Designing a nanobody against an archaeal Rieske domain protein

The target is a Rieske domain-containing protein from Archaea, possibly just one domain of it.

Target sequence: MSQERATGPQEIKVAEPNEIMDGGSKIIQVQGRNIALFRVKDQYFAISNNCLHRGGPLGEGEVRNYEVTCPWHGWKYNLLDGSFSLIPTLKVKTYPVKVEPEGIFIEA

The binder is a nanobody of 122 residues. Starting sequence: QVQLVETGGGLVQAGGSLRLSCAASGNDFVLDIMGWYRQAPGKQRELVAAITRIGTSSYADSVQGRFTISRDNAKNAVYLQMNSLTPEDTAVYFCNAIVFTGNDADDYDDYWGQGTQVTVSS

Backbone model:
Amino acid sequence: MSQERATGPQEIKVAEPNEIMDGGSKIIQVQGRNIALFRVKDQYFAISNNCLHRGGPLGEGEVRNYEVTCPWHGWKYNLLDGSFSLIPTLKVKTYPVKVEPEGIFIEA
Amino acid sequence: QVQLVETGGGLVQAGGSLRLSCAASGNDFVLDIMGWYRQAPGKQRELVAAITRIGTSSYADSVQGRFTISRDNAKNAVYLQMNSLTPEDTAVYFCNAIVFTGNDADDYDDYWGQGTQVTVSS
Repeated sequence: MSQERATGPQEIKVAEPNEIMDGGSKIIQVQGRNIALFRVKDQYFAISNNCLHRGGPLGEGEVRNYEVTCPWHGWKYNLLDGSFSLIPTLKVKTYPVKVEPEGIFIEA
Repeated sequence: QVQLVETGGGLVQAGGSLRLSCAASGNDFVLDIMGWYRQAPGKQRELVAAITRIGTSSYADSVQGRFTISRDNAKNAVYLQMNSLTPEDTAVYFCNAIVFTGNDADDYDDYWGQGTQVTVSS
């Protein structure tokens, strides 16, 4: 087949239903990308796992009020838009999350 | 202690370009974030661009696509290439550096240069 249908980002299953406890997270590898997936009050948020400071693992960070704190040097990011708290125009990449009966999917 | 010195300001006609440079001096410092702010007369100081030590950058909407921030970690320097300048870009431009002093993002010092005037004539 020489024809290719380029589509937008693909939906990739990254977790089973309820695999992640409320307030919990999972670090995933998707197409060579290191992504942190968070569950907060039955909402899911996916962001790059790499802190803008020195690459610390955001998926191991504490979550409070929809904000994750990097465990290395305490940089904080808004889970909704990826913004760094001190300079909000600096952002980690965010990924749309879709919740289906069969699992949790991200657009990557 | 960090001292920041800006250079490269001046008078330029609309549509022209300028390149600002800022060099940090002092001992035993890591500049975690460097950036450029500007202040026009009668206005509040505003962020123009910021860049992390690992190279992630951001820009104010008003300069996106026209300005480019870069840094040289070996020289502790930050640069702002300003293209397609308009009179609305006229301001004093300040170099900024942020040094995180502990293991908490709330523990930081920021340092400011004295500013360099950029004037864009029509």

Numbering runs sequentially along each chain. The target's site consists of a strand, Gly74 to Lys76, and loop residues Leu52 to Arg54, Trp72, His73, Phe84 to Ile87 and Thr89 to Lys91. All structures and outcomes here are computed, not measured. Each round mutates the reference, the best design so far.

Problem: Rate Gly102Arg/Ala105Glu, both in CDR3, as a change to the starting binder.

Solution: Beneficial, the prediction says, so this becomes the reference. Ala105 touched only the target's Trp75. Glu105 also reaches Lys76 and hydrogen-bonds to its backbone and to Ser85, while binder Asn103 meets target His73. Position 102 has no steady contact either way, so the glutamate is the likelier cause, though it is not tested alone here.

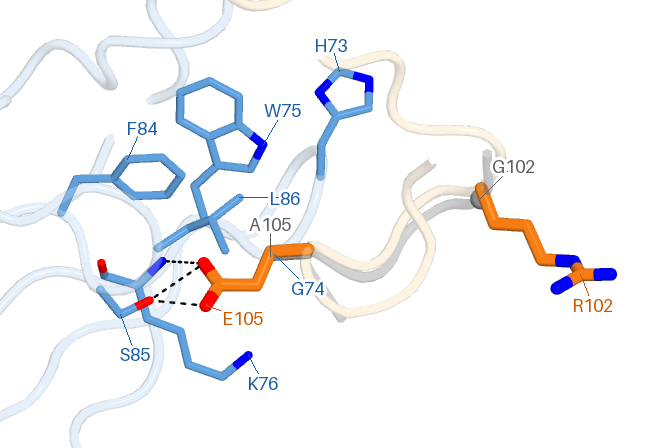
Gly102Arg/Ala105Glu near Trp75, Lys76 and Ser85, with old side chains gray, new ones orange and target residues blue. In every panel, a dashed line is a polar contact in that particular model; the text goes by what most predictions agree on, which may be fewer bonds.

Problem: Could you tell me whether Val99Gln, in CDR3, gains or loses affinity?

Solution: Neither, as modelled, and the reference stays. Valine and glutamine both lack a steady contact with the target, which may be why the added polarity matters little.

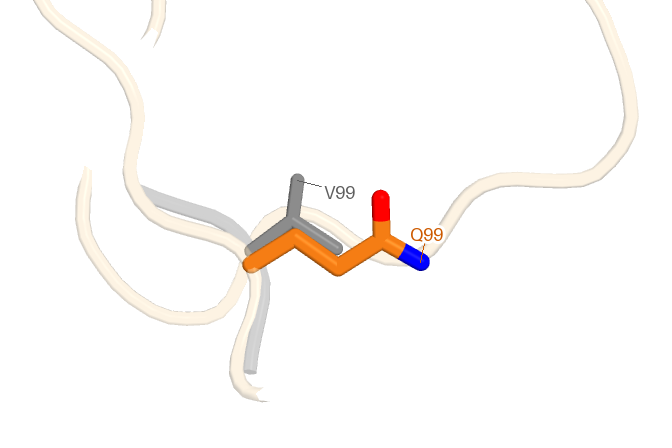
Val99Gln, with no target residue close enough to draw.

Problem: Does Ser58Gly, in CDR2, outperform the reference?

Solution: Yes, it is predicted to bind better and is carried forward. Serine hydrogen-bonded to the target's Thr89 and rested against Thr89 and Leu90, whereas glycine only grazes them. Lost contacts do not explain a gain, but perhaps removing the side chain lets this target loop settle more comfortably.

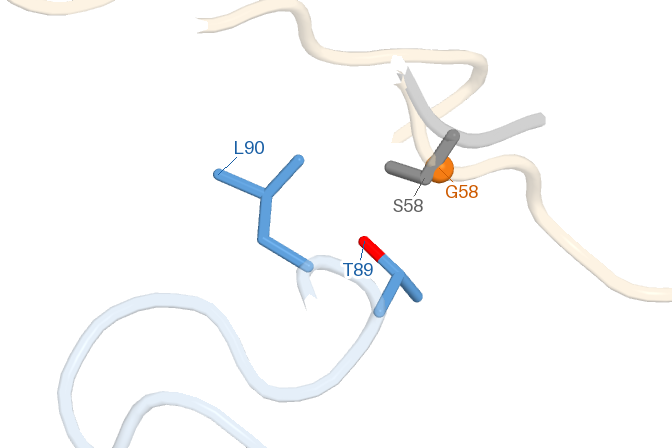
Ser58Gly beside target Thr89 and Leu90.

Problem: Is Thr56Gly, in CDR2, enhancing, neutral or detrimental?

Solution: Neutral in the model, so Thr56 stays. The threonine's contact with target Leu52 mostly disappears, and binder Ile33 leaves Phe84. Possibly in compensation, binder Thr52 hydrogen-bonds to the Leu52 backbone and meets Trp75, and binder Ile54 reaches His53.

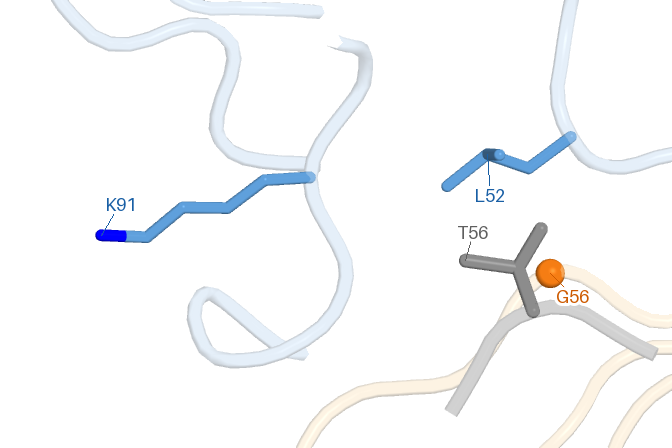
Thr56Gly near target Leu52 and Lys91.

Problem: How would you rate Glu105Val, in CDR3?

Solution: Most likely beneficial by prediction, and it becomes the reference. Valine gives up the hydrogen bonds but keeps the target's Trp75 and Lys76 and adds Phe84. A branched nonpolar group against aromatic rings plausibly repays the loss.

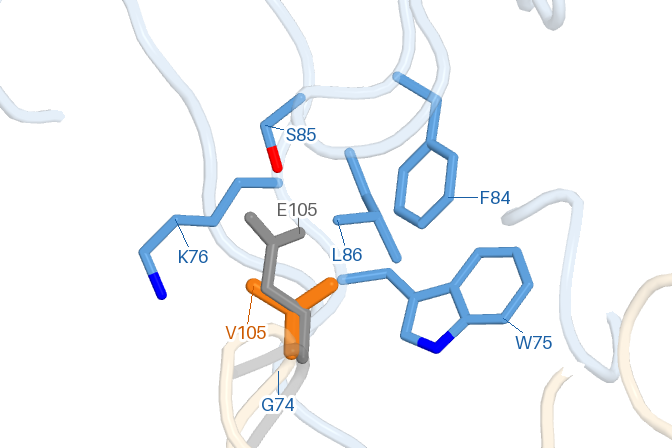
Glu105Val among target Trp75, Lys76 and Phe84.

Problem: Does Asp32Leu/Thr52Val, in CDR1 and CDR2, gain or lose affinity?

Solution: It loses a great deal of predicted affinity and is dropped. The model cannot place the binder reliably, so the new contacts are unknown. Asp32 had a hydrogen bond to target His53 and a salt bridge with Arg54, neither of which a leucine side chain can make. Thr52 lay against Leu90. Losing the aspartate is the natural suspect, though both changed together.

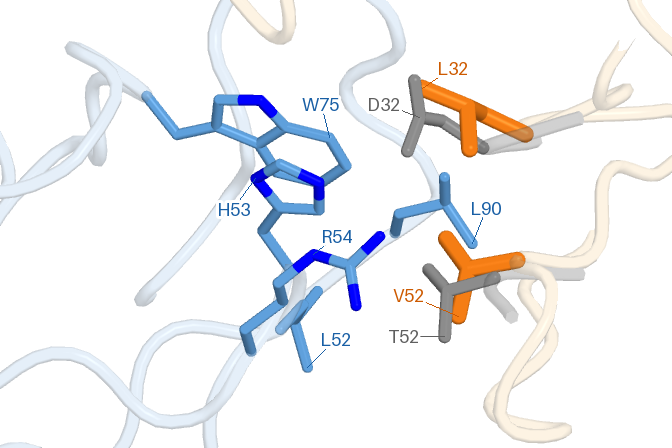
Asp32Leu/Thr52Val near target His53, Arg54 and Leu90.

Problem: Does Ile54Leu/Val105Thr/Tyr108Lys, spanning CDR2 and CDR3, beat the reference?

Solution: No, it is predicted to underperform and is set aside. Binder residue 54 shifts from the target's Leu52 to His53 and Arg54. Thr105 keeps Trp75 and Phe84 but loses Lys76, and Lys108 puts a charged side chain against the nonpolar Leu86 where a ring used to lie. Any of these could contribute.

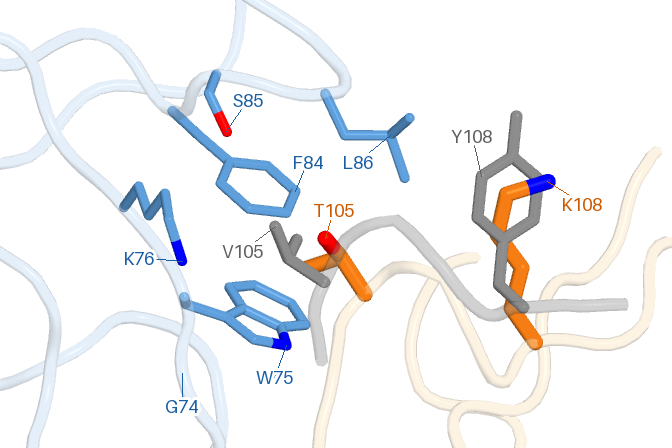
Val105Thr and Tyr108Lys near target Trp75, Phe84 and Leu86.

Problem: Classify Phe100Ile/Asn103Tyr/Asp104Ile, all in CDR3: enhancing, neutral or detrimental?

Solution: Strongly detrimental in the prediction, so the reference stands. Tyr103 spreads over target Trp72, His73 and Gly74 and hydrogen-bonds to the Trp72 backbone, while Ile104 finds no steady partner. However, residue 100 loses Leu86, and binder Val105 loses Trp75 and Phe84. The new contacts apparently cannot make up for weaker packing on this nonpolar patch.

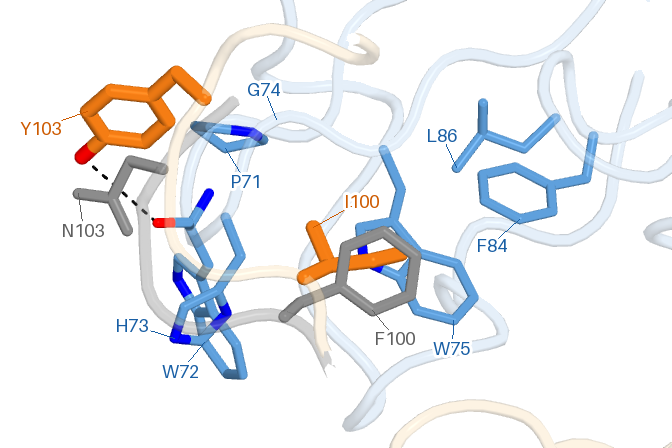
Phe100Ile and Asn103Tyr near target Trp72, His73, Trp75 and Leu86.

Problem: Rate Ile54Gly/Gly58Ser, both in CDR2.

Solution: Very harmful, as computed, and not kept. Gly54 abandons the target's Leu52. Ser58 regains its hydrogen bond to Thr89, but the binder's framework Leu47 loses that same residue. Serine already fared worse than glycine here, and stripping away the isoleucine probably adds to the cost.

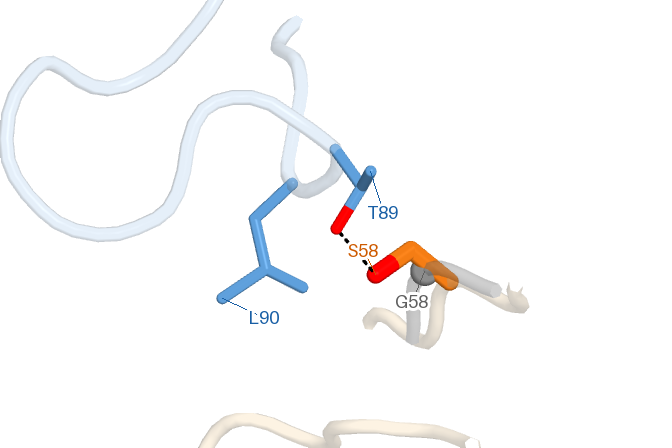
Gly58Ser next to target Thr89 and Leu90.

Problem: Please tell me whether Gly58Ser/Val99His/Val105Gln, in CDR2 and CDR3, gains or loses affinity.

Solution: Predicted affinity falls sharply, and the reference is unchanged. Ser58 again bonds to target Thr89, and His99 has no steady contact. Gln105 trades Phe84 for hydrogen bonds to Ser85 and the Lys76 backbone. Binder Arg53 also comes up against target Arg54, where like charges may repel. The blame cannot be divided.

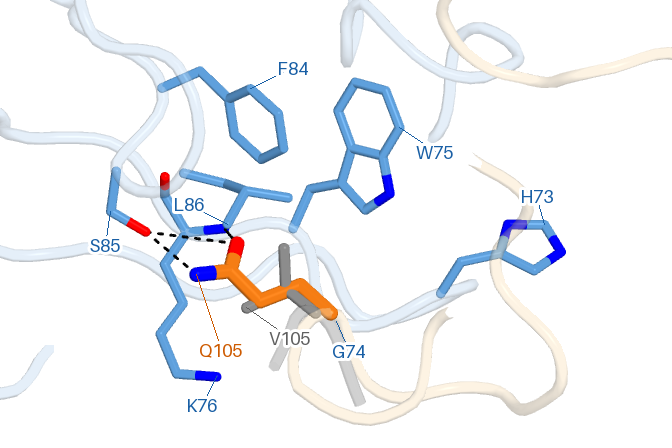
Val105Gln near target Lys76, Phe84 and Ser85.

Problem: Does Thr52Val/Arg102Gly/Val105Glu, in CDR2 and CDR3, outperform the reference?

Solution: Yes, in the model it does, and it takes over as the reference. Thr52 touched the target's Leu90, but valine, with a methyl in place of the hydroxyl, also reaches Leu52 and Trp75. Glu105 recovers its hydrogen bonds, positions 33 and 105 lose Phe84, and position 102 still only skims His73.

Since glutamate trailed valine at 105 earlier, Val52 is the likeliest source of the gain, though it is not isolated. Its presence here also points to Asp32Leu as the trouble in their earlier pairing.

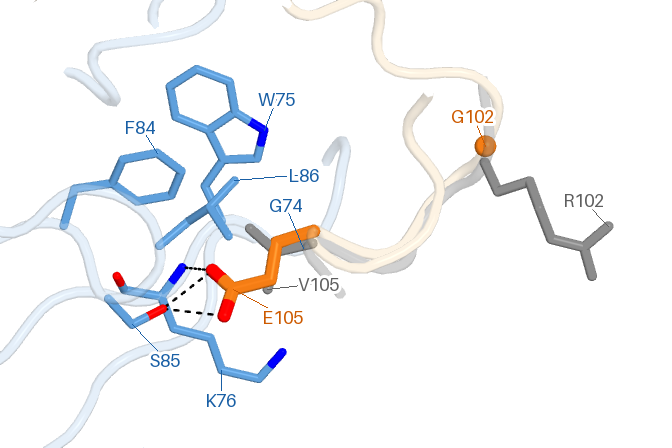
Arg102Gly and Val105Glu near target Trp75, Lys76 and Ser85.

Problem: Is Val30Asp/Val52Met/Thr56Leu, in CDR1 and CDR2, enhancing, neutral or detrimental?

Solution: Heavily detrimental by prediction, and it is discarded. Asp30 loses valine's faint touch on target Arg54, while Met52 and Leu56 keep their predecessors' partners. Contacts appear elsewhere with Ile87 and Phe84, but binder Asp32 lets go of His53 and Ile33 leaves Trp75. The bulkier side chains may be displacing CDR1.

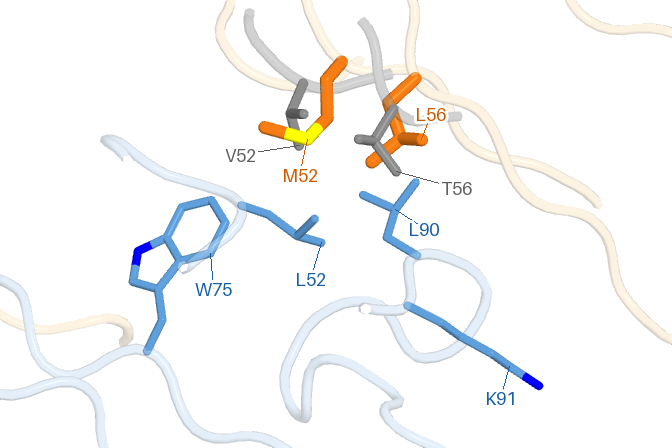
Val52Met and Thr56Leu near target Leu52, Trp75 and Leu90.

Problem: How would you rate Gly58Asn, in CDR2?

Solution: Very harmful, the model suggests, so glycine stays. Asparagine presses on target Thr89 and Leu90 and hydrogen-bonds to the Thr89 backbone. Like serine, it makes more contact and fares worse, which suggests that this spot needs room.

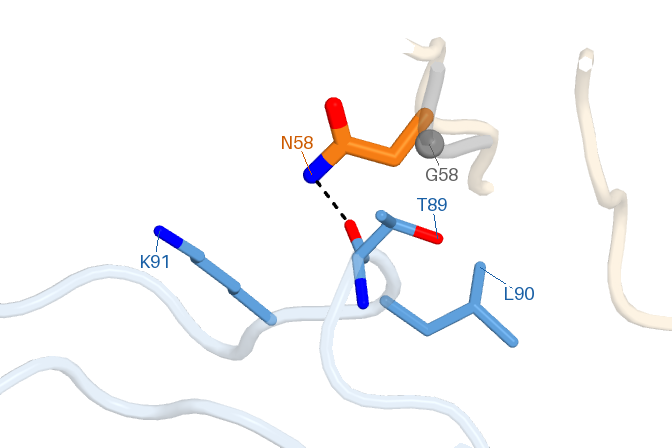
Gly58Asn beside target Thr89, Leu90 and Lys91.

Problem: Does Glu105Ala, in CDR3, gain or lose affinity?

Solution: It loses predicted affinity, so Glu105 is retained. Alanine touches only target Trp75, giving up Lys76 and the hydrogen bonds. It seems too short to offer either glutamate's polar reach or valine's nonpolar surface.

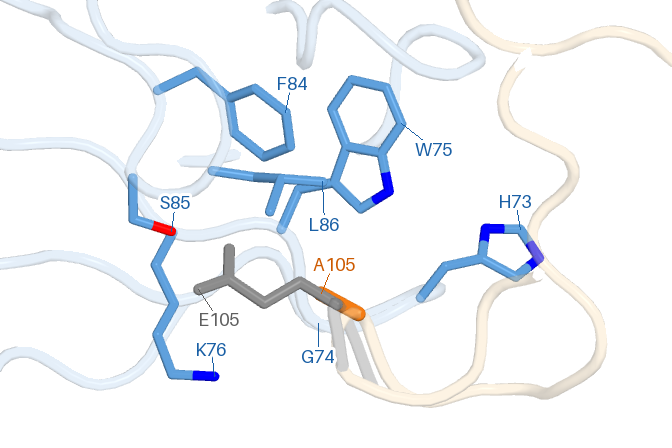
Glu105Ala near target Trp75, Lys76 and Ser85.

Problem: Does Ser57Tyr/Gly102Asn, in CDR2 and CDR3, do better than the reference?

Solution: No, it is expected to bind less well and is dropped. Tyr57, like serine, only brushes target Thr89 and Leu90, and Asn102 has no steady contact. The harm may be indirect, since binder Asp32 no longer rests against His53 and Val52 loses Leu52.

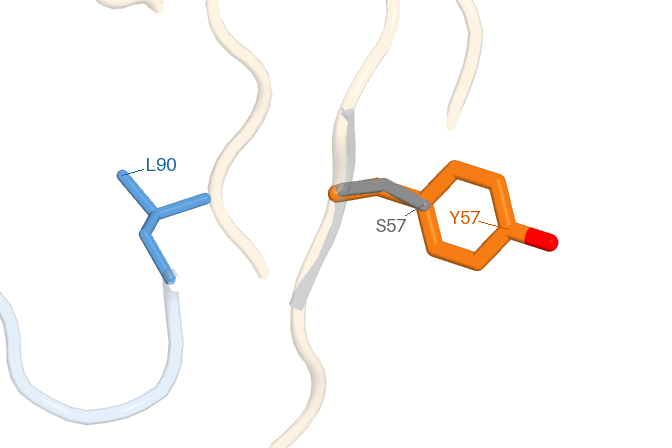
Ser57Tyr near target Leu90.

Problem: Classify Gly102Lys, in CDR3: enhancing, neutral or detrimental?

Solution: Neutral, as computed, and the reference stays. Lysine finds no steady partner, although binder Asn103 meets target His73, as it did with arginine here. Position 102 appears peripheral.

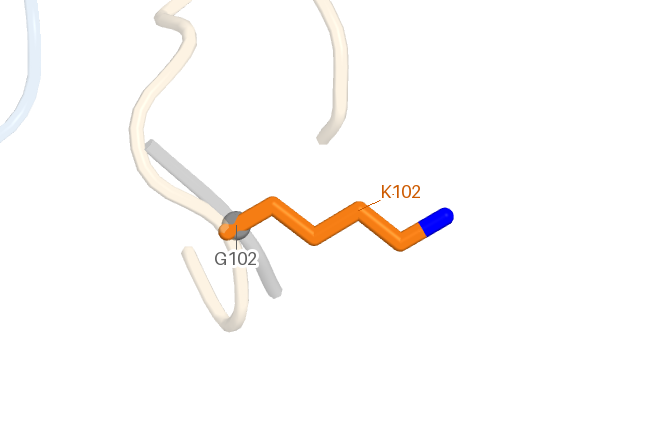
Gly102Lys, with no target residue near enough to draw.

Problem: Rate Ala50Phe/Ile51Val, both in CDR2.

Solution: Very harmful in the prediction, and not kept. Ala50 lay against target Leu90, and phenylalanine adds Ile87, while position 51 hardly touches Leu90 either way. The contacts alone do not explain the drop, but the ring may be too large for the space.

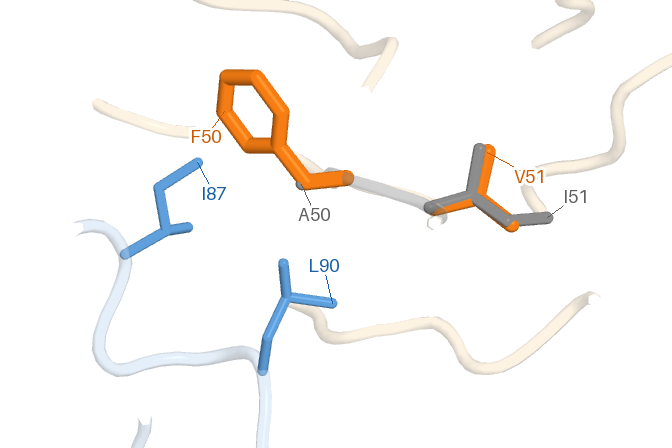
Ala50Phe/Ile51Val near target Ile87 and Leu90.

The best design overall comes from round eleven and differs from the start by Thr52Val/Ser58Gly/Ala105Glu. It is predicted to bind far better than the start, with a confidently modelled interface.

Final sequence: QVQLVETGGGLVQAGGSLRLSCAASGNDFVLDIMGWYRQAPGKQRELVAAIVRIGTSGYADSVQGRFTISRDNAKNAVYLQMNSLTPEDTAVYFCNAIVFTGNDEDDYDDYWGQGTQVTVSS

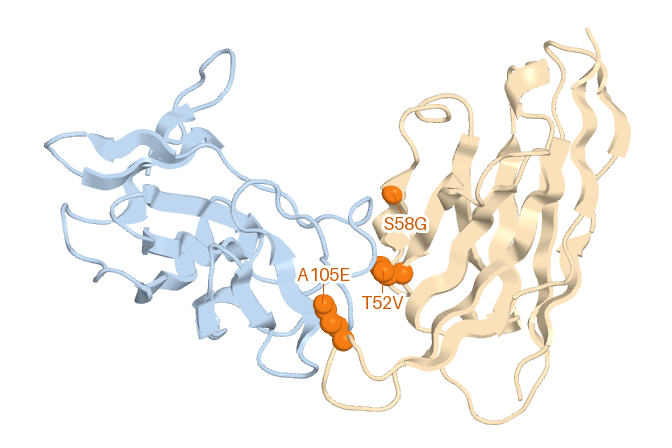
The final complex, with the target pale blue, the binder pale orange and side chains that differ from the start as orange spheres.

The predictions favor a binder that covers the target's nonpolar Leu52, Trp75, Ile87 and Leu90 with modest side chains: Ile33, Ala50, Val52 and Ile54. They favor keeping the rings of Phe100 and Tyr108 against target Leu86, and the acidic Asp32 facing His53 and Arg54, although the evidence for these comes from combined mutations.

Single mutations give the clearest guidance. Binder position 58 does best as glycine, leaving room for target Thr89 and Leu90. Position 105 needs more than alanine, either glutamate to bond with Ser85 and the Lys76 backbone, or valine to lie against Trp75 and Phe84. Gln99, Lys102 and Gly56 each make little difference. The predictions advise against serine or asparagine at 58, extra bulk around 50 and 52, and new hydrogen bonds that come at the expense of the nonpolar fit.